# Engineering a nanobody against a PE domain-containing protein

The target is a PE domain-containing protein from Actinomycetes, and the sequence used here may represent just one domain.

Target sequence: MHSAGPGGYRFEPGTVAALISRWEDVLHGLQSDQKVQEMALASAQPPSPDPPAVEQARLVQASLQRCIDHNVSMQRQAYAYINALKKATGTYTQHDAEVADALGKVNPGNSAPGGIYQ

The binding site is a mostly helical surface, rich in charged and polar side chains, together with neighboring loops. The binder is a nanobody whose three variable loops, CDR1 to CDR3, all reach this surface.

Starting nanobody: QVQLQESGGGLVQPGGSLRLSCAASGDIFRIYDTGWYRQAPGHQRELVAVKRRYGSDLYTESVKGRFTISRDNARKMVYLQMNSLKPEDTAVYYCNADVYLRDGGIYEFYNYWGQGTQVTVSS

Residues are numbered sequentially along each chain, not by an antibody convention. All structures and binding outcomes described here are computed, and none is measured.

At the outset, binder Arg30 and Arg52 form salt bridges with target Asp25 and Asp33, respectively, while binder Asp33 and Asp98 pair with target Lys35. Binder Leu47 and Leu58 cover target Met39, and CDR3 extends to target Lys86, Thr93 and His95. Each variant is made from, and compared with, the best design so far, called the incumbent.

## CDR2 and CDR3 along the helical face

If R52I, R53S, Y54K and Y59Q are tested together, the variant should come out far behind the incumbent. The model finds no reliable placement for it. Of the replaced residues, only Arg52 makes firm contacts, a hydrogen bond to target Ser32 and a salt bridge with target Asp33. Isoleucine can supply neither, a plausible cause that this combination does not isolate.

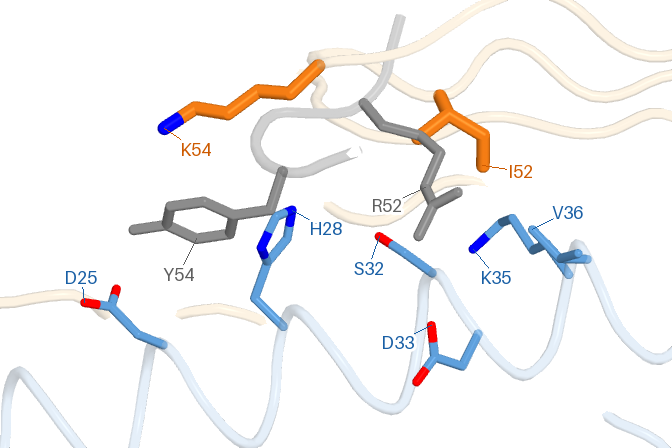
R52I and Y54K near target Asp25, Ser32 and Asp33, with old side chains gray, new ones orange and target residues blue. Each close-up shows one of several predicted models, with close polar atoms joined by dashes; only those that persist from model to model count as bonds in the text.

If the binder is given E108S, it is predicted to bind about as well as before. In CDR3, glutamate hydrogen-bonds to target Thr93 and rests against His95, whereas the shorter serine only grazes the target. New contacts from binder Ile106 and Asn111 may compensate. The incumbent stays.

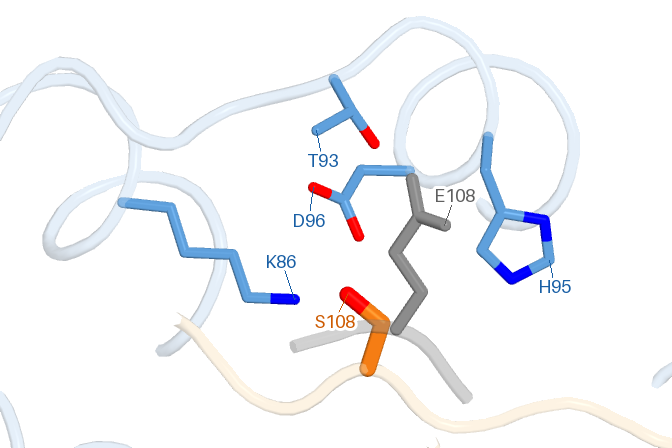
E108S beside target Lys86, Thr93, His95 and Asp96.

The model says L58A strengthens the interface, and this variant becomes the incumbent. In CDR2, leucine lies across target Lys35, Val36 and Met39, while alanine reaches only Met39. The nanobody shifts, and its Asp33 settles against target Ser32. The benefit may come from this repositioning.

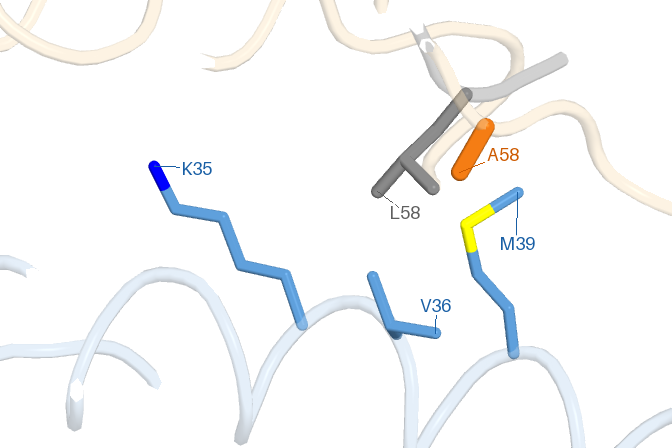
L58A beside target Lys35, Val36 and Met39.

Tested together, the CDR3 mutations Y100K, I106V, E108S and Y110F should come out ahead of the incumbent, and all four are carried forward. Where Tyr100 hydrogen-bonds to target Glu24, Lys100 bonds to target Ser21 and offers a complementary charge to target Asp25, which loses its salt bridge with binder Arg30.

In the shifted pose, position 106 leaves target Thr93 for Ala17, Ile20 and Thr91, a largely nonpolar patch suited to valine. Ser108 hydrogen-bonds to target Glu24 and Lys86, Phe110 keeps contact with target His95, and binder Asp98 gains a hydrogen bond to target His28. No single mutation can take the credit.

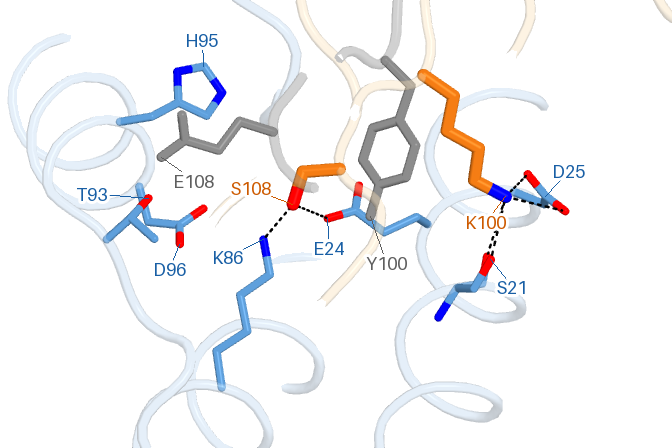
E108S and Y100K among target Ser21, Glu24, Asp25 and Lys86.

## The margins of CDR2 and CDR1

Given Y59A, the binder is expected to hold the target about as tightly as before. Both tyrosine and alanine merely brush target Met39, suggesting that the ring contributes little. The mutation is not kept.

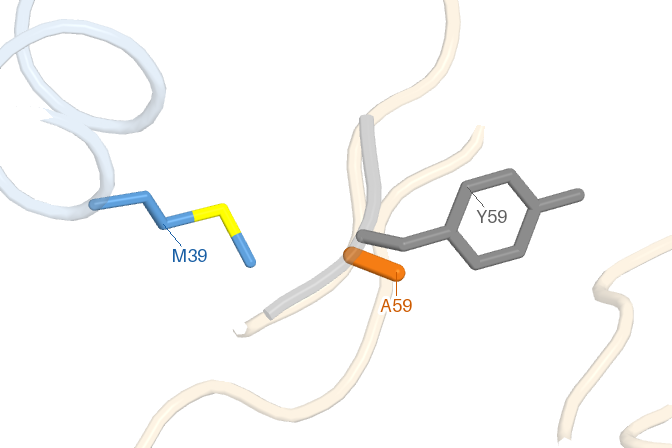
Y59A near target Met39.

According to the model, Y59F leaves interface strength essentially intact. Phenylalanine lacks the tyrosine hydroxyl but makes the same glancing contact with target Met39. Neither ring nor hydroxyl appears important, and Tyr59 stays.

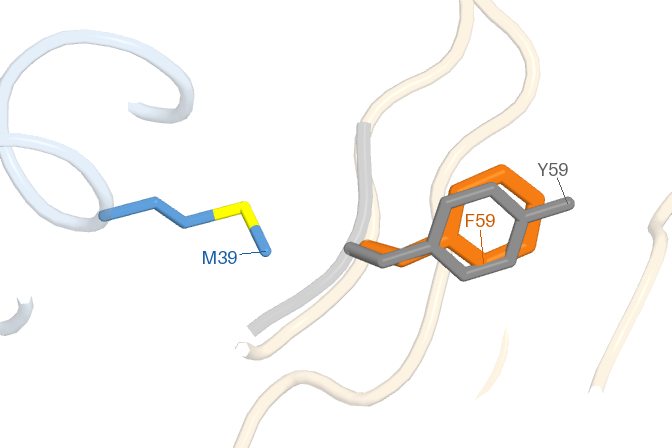
Y59F near target Met39.

If F29S is tested, it should rank above the incumbent, which it now replaces. Neither side chain at this CDR1 position touches the target consistently, although binder Tyr107 gains contact with target Ser21. The local contacts do not explain the improvement; an indirect effect on loop conformation is possible.

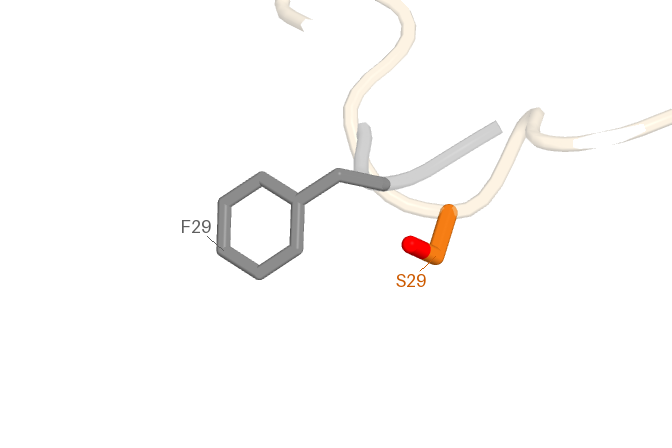
F29S, with the old binder laid onto the new pose and no target residue close enough to draw.

## The CDR3 surface and its CDR1 neighbor

If the binder is given D33F, K100S, V106P and F110Y, it is predicted to bind far worse. Phe33 and Ser100 are uncharged and forfeit the salt bridges to target Lys35 and Asp25. Pro106 leaves the patch around target Ile20, Tyr110 loses target His95, and the pose shifts. The damage cannot be assigned to one mutation, and none is retained.

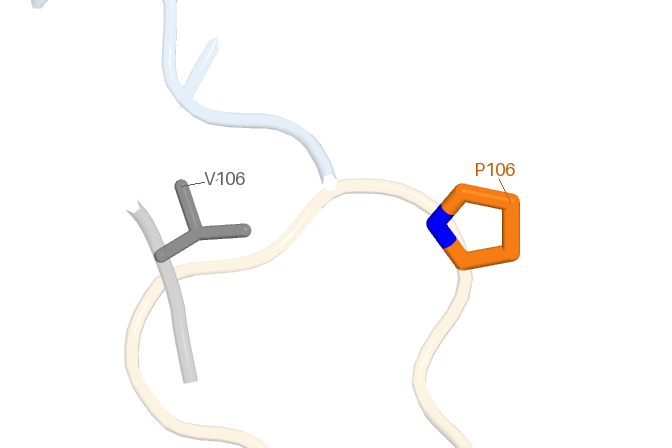
V106P, with the old binder laid onto the new pose and no target residue within drawing range.

The model says Y107H greatly weakens the interface, so Tyr107 stays. Tyrosine rests against target Ser21, while the smaller, more polar histidine only skims target Glu24 and Lys86. Binder Asp103 also loses its hydrogen bond to target Thr93, suggesting that the tyrosine helps position the surrounding loop.

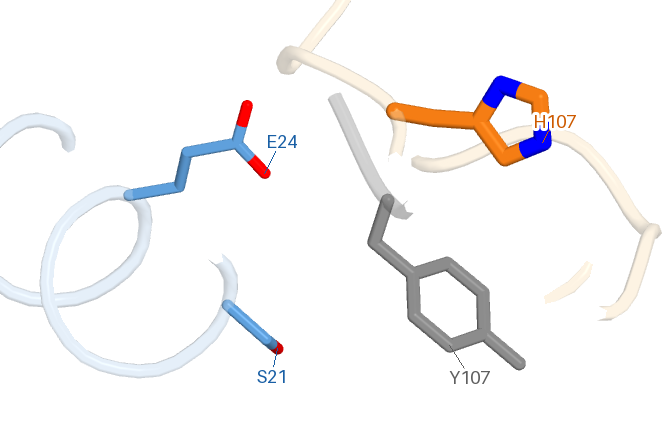
Y107H beside target Ser21 and Glu24.

## The helix from Asp25 to Met39

If A58I is tested, it should come out level with the incumbent, which keeps Ala58. Isoleucine contacts target Lys35, Val36 and Met39, where alanine now makes only faint contact, but binder Leu47 loses Met39. These effects may cancel. Because isoleucine is as large as leucine, size alone cannot explain the earlier benefit of L58A.

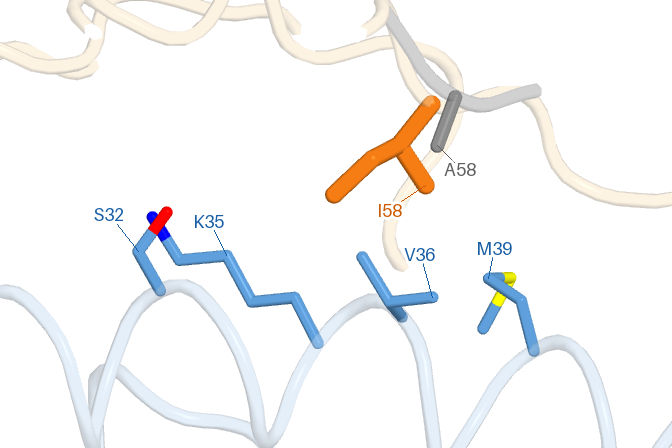
A58I beside target Ser32, Lys35, Val36 and Met39.

With Y32N, the binder is expected to bind worse, and the mutation is dropped. Tyrosine lies against target His28 and hydrogen-bonds to Asp25; the shorter asparagine bonds to His28 instead. Binder Phe109 also loses its backbone hydrogen bond to target His95. Gains elsewhere, including a restored salt bridge from binder Arg30, apparently do not compensate.

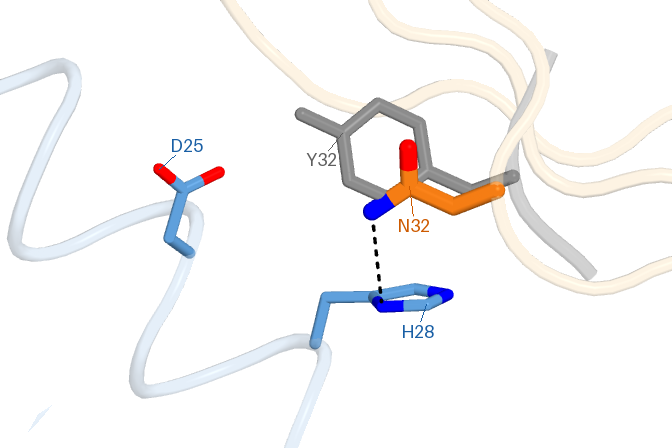
Y32N beside target Asp25 and His28.

In the model, V50I leaves the interface about as strong as before, and the incumbent stands. Either side chain at this CDR2 position scarcely reaches target Lys35. Binder Asp33 loses its salt bridge to that lysine without evident cost, perhaps because binder Asp98 still supplies a countercharge.

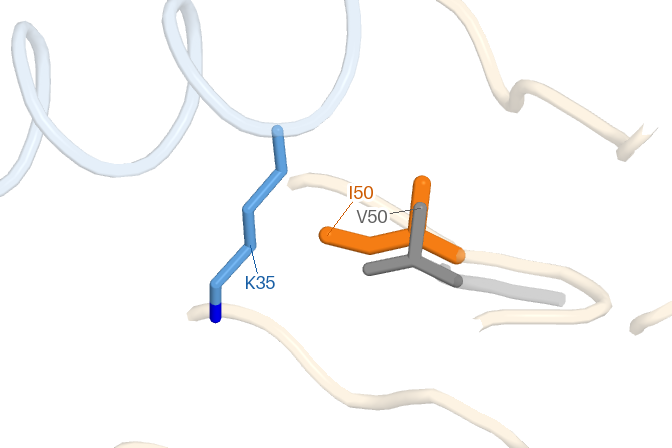
V50I near target Lys35.

## CDR3, the target loops and the Ile20 patch

If N111R is tested, it should finish even with the incumbent, so it is not adopted. Asparagine lightly touches target Tyr117 and Gln118. Arginine lies against Tyr117 but brings positive charge near target Lys35, and repulsion may offset the added contact.

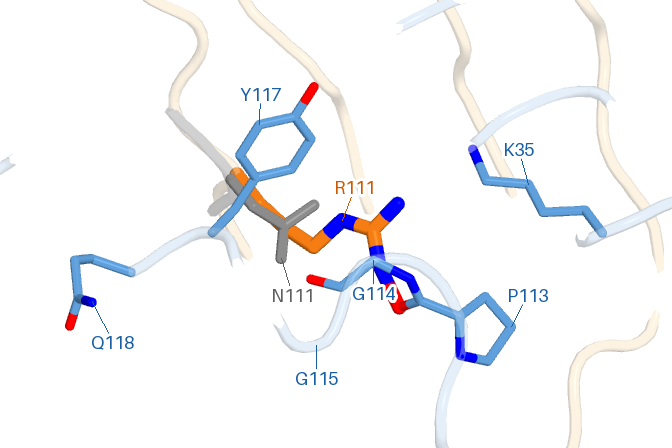
N111R among target Lys35, Pro113, Tyr117 and Gln118.

Given Y32F, G104D, F110L and N111H, the binder is predicted to bind much more weakly, and the set is discarded. Phe32 lacks the hydroxyl that bonds to target Asp25. Asp104 gives up glycine's slight contact with target Thr91 and Thr93, and binder Asp103 detaches from Thr93. Leu110 still meets target His95, and His111 bonds to the backbone of target Tyr117. The lost hydrogen bonds are plausible causes, but neither is isolated.

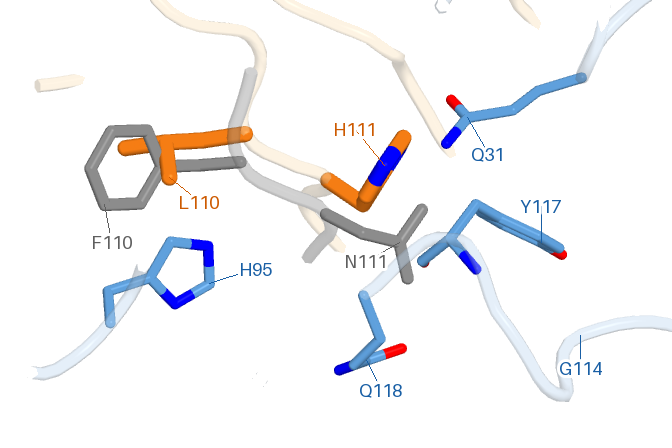
N111H and F110L near target Gln31, His95, Tyr117 and Gln118.

The model says V106I weakens the interface, so valine stays. Isoleucine retains target Ala17, Ile20 and Thr91 and adds Lys86, but binder Tyr107 loses target Ser21. The extra carbon may displace the loop, showing how added contact can bring a cost next door.

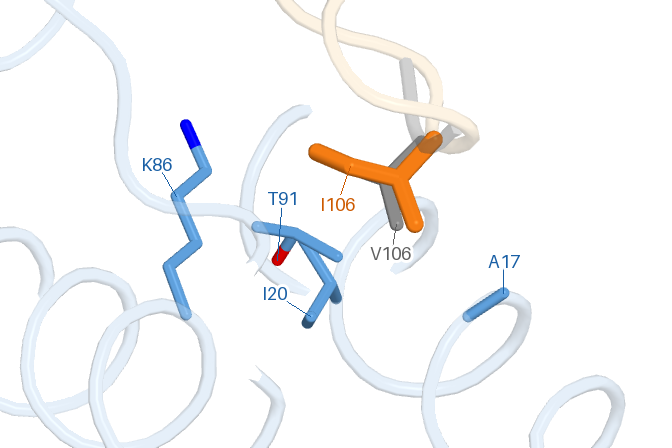
V106I against target Ala17, Ile20, Lys86 and Thr91.

If R52K, K100T, D103T and S108Y are tested together, they should fall far behind the incumbent, and none is kept. No dependable pose emerges, so the new contacts are unknown. All four replaced residues make polar interactions, involving target Asp33, Ser21, Asp25, Thr93 and Lys86. Disturbing them at once may leave too little to orient the nanobody.

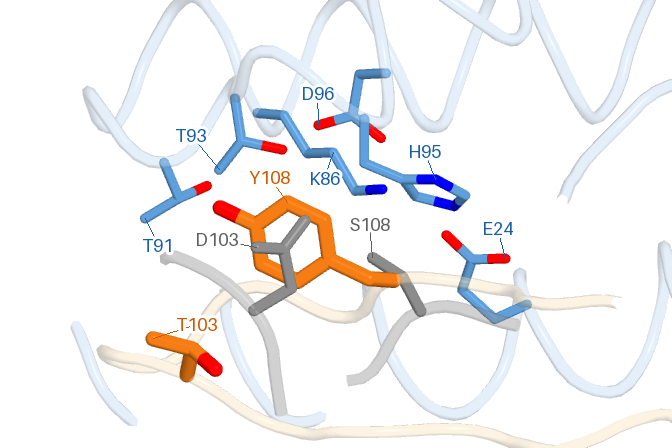
S108Y and D103T laid onto the earlier design's pose, near target Glu24, Lys86, Thr93 and Asp96.

If the binder is given F110W, its predicted binding is worse, and Phe110 remains. Both rings lie against target His95, and the other changes look favorable, including a hydrogen bond from binder Ser108 to target Glu24. The contacts do not account for the decline.

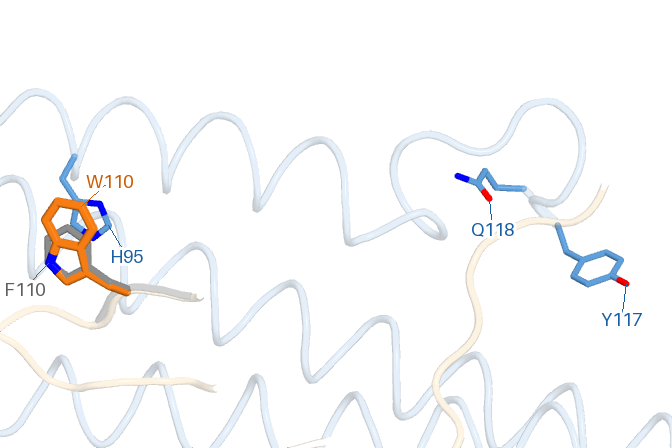
F110W beside target His95, Tyr117 and Gln118.

The model finds that V106Y weakens the interface, leaving the incumbent in place. Tyrosine keeps target Ile20 and Thr91 but loses Ala17, and binder Asp103 parts from target Thr93. Together with V106I, this suggests that larger side chains fit the patch less well than valine.

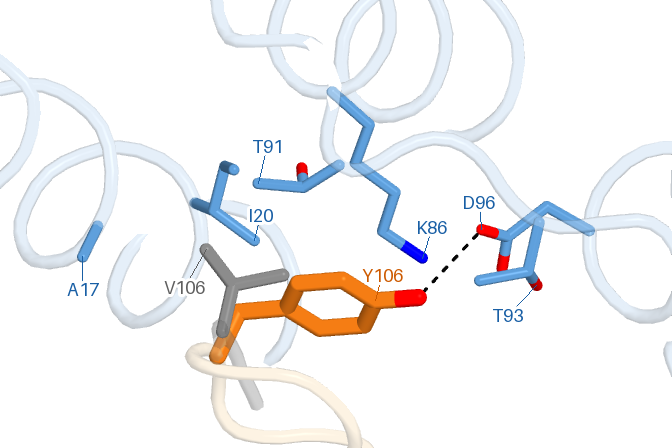
V106Y among target Ala17, Ile20, Thr91 and Thr93.

## The interface as a whole

The best design carries F29S, L58A, Y100K, I106V, E108S and Y110F. It is predicted to bind far better than the starting nanobody, and its interface is modeled with confidence.

Final nanobody: QVQLQESGGGLVQPGGSLRLSCAASGDISRIYDTGWYRQAPGHQRELVAVKRRYGSDAYTESVKGRFTISRDNARKMVYLQMNSLKPEDTAVYYCNADVKLRDGGVYSFFNYWGQGTQVTVSS

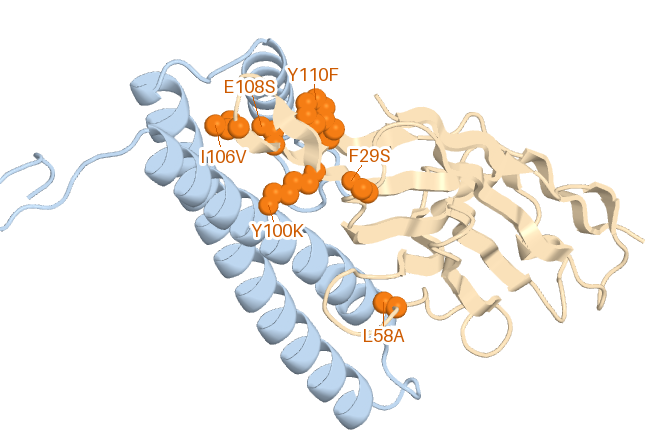
The final complex, with the target pale blue, the binder pale orange and side chains that differ from the start as orange spheres.

Along the target helix, the predictions favor complementary charges: binder Arg52 opposite target Asp33, binder Lys100 opposite target Asp25, and binder Asp33 and Asp98 around target Lys35 and His28. They also favor tyrosine at binder position 32, where the ring meets target His28 and the hydroxyl can reach Asp25.

In CDR3, the preferred arrangement has a compact valine at 106 on the target's Ile20 patch, tyrosine at 107 beside target Ser21, and phenylalanine at 110 against target His95. Binder Asp103, Ser108 and the Phe109 backbone add hydrogen bonds to target Thr93, Lys86 and His95, respectively. Elsewhere on the binder, serine is preferred to phenylalanine at 29, alanine or isoleucine serves at 58, and positions 50, 59 and 111 tolerate the single mutations tried.

The predictions argue against enlarging binder residues 106 or 110, shortening Tyr32 or Tyr107, and replacing several charged or hydrogen-bonding anchors at once.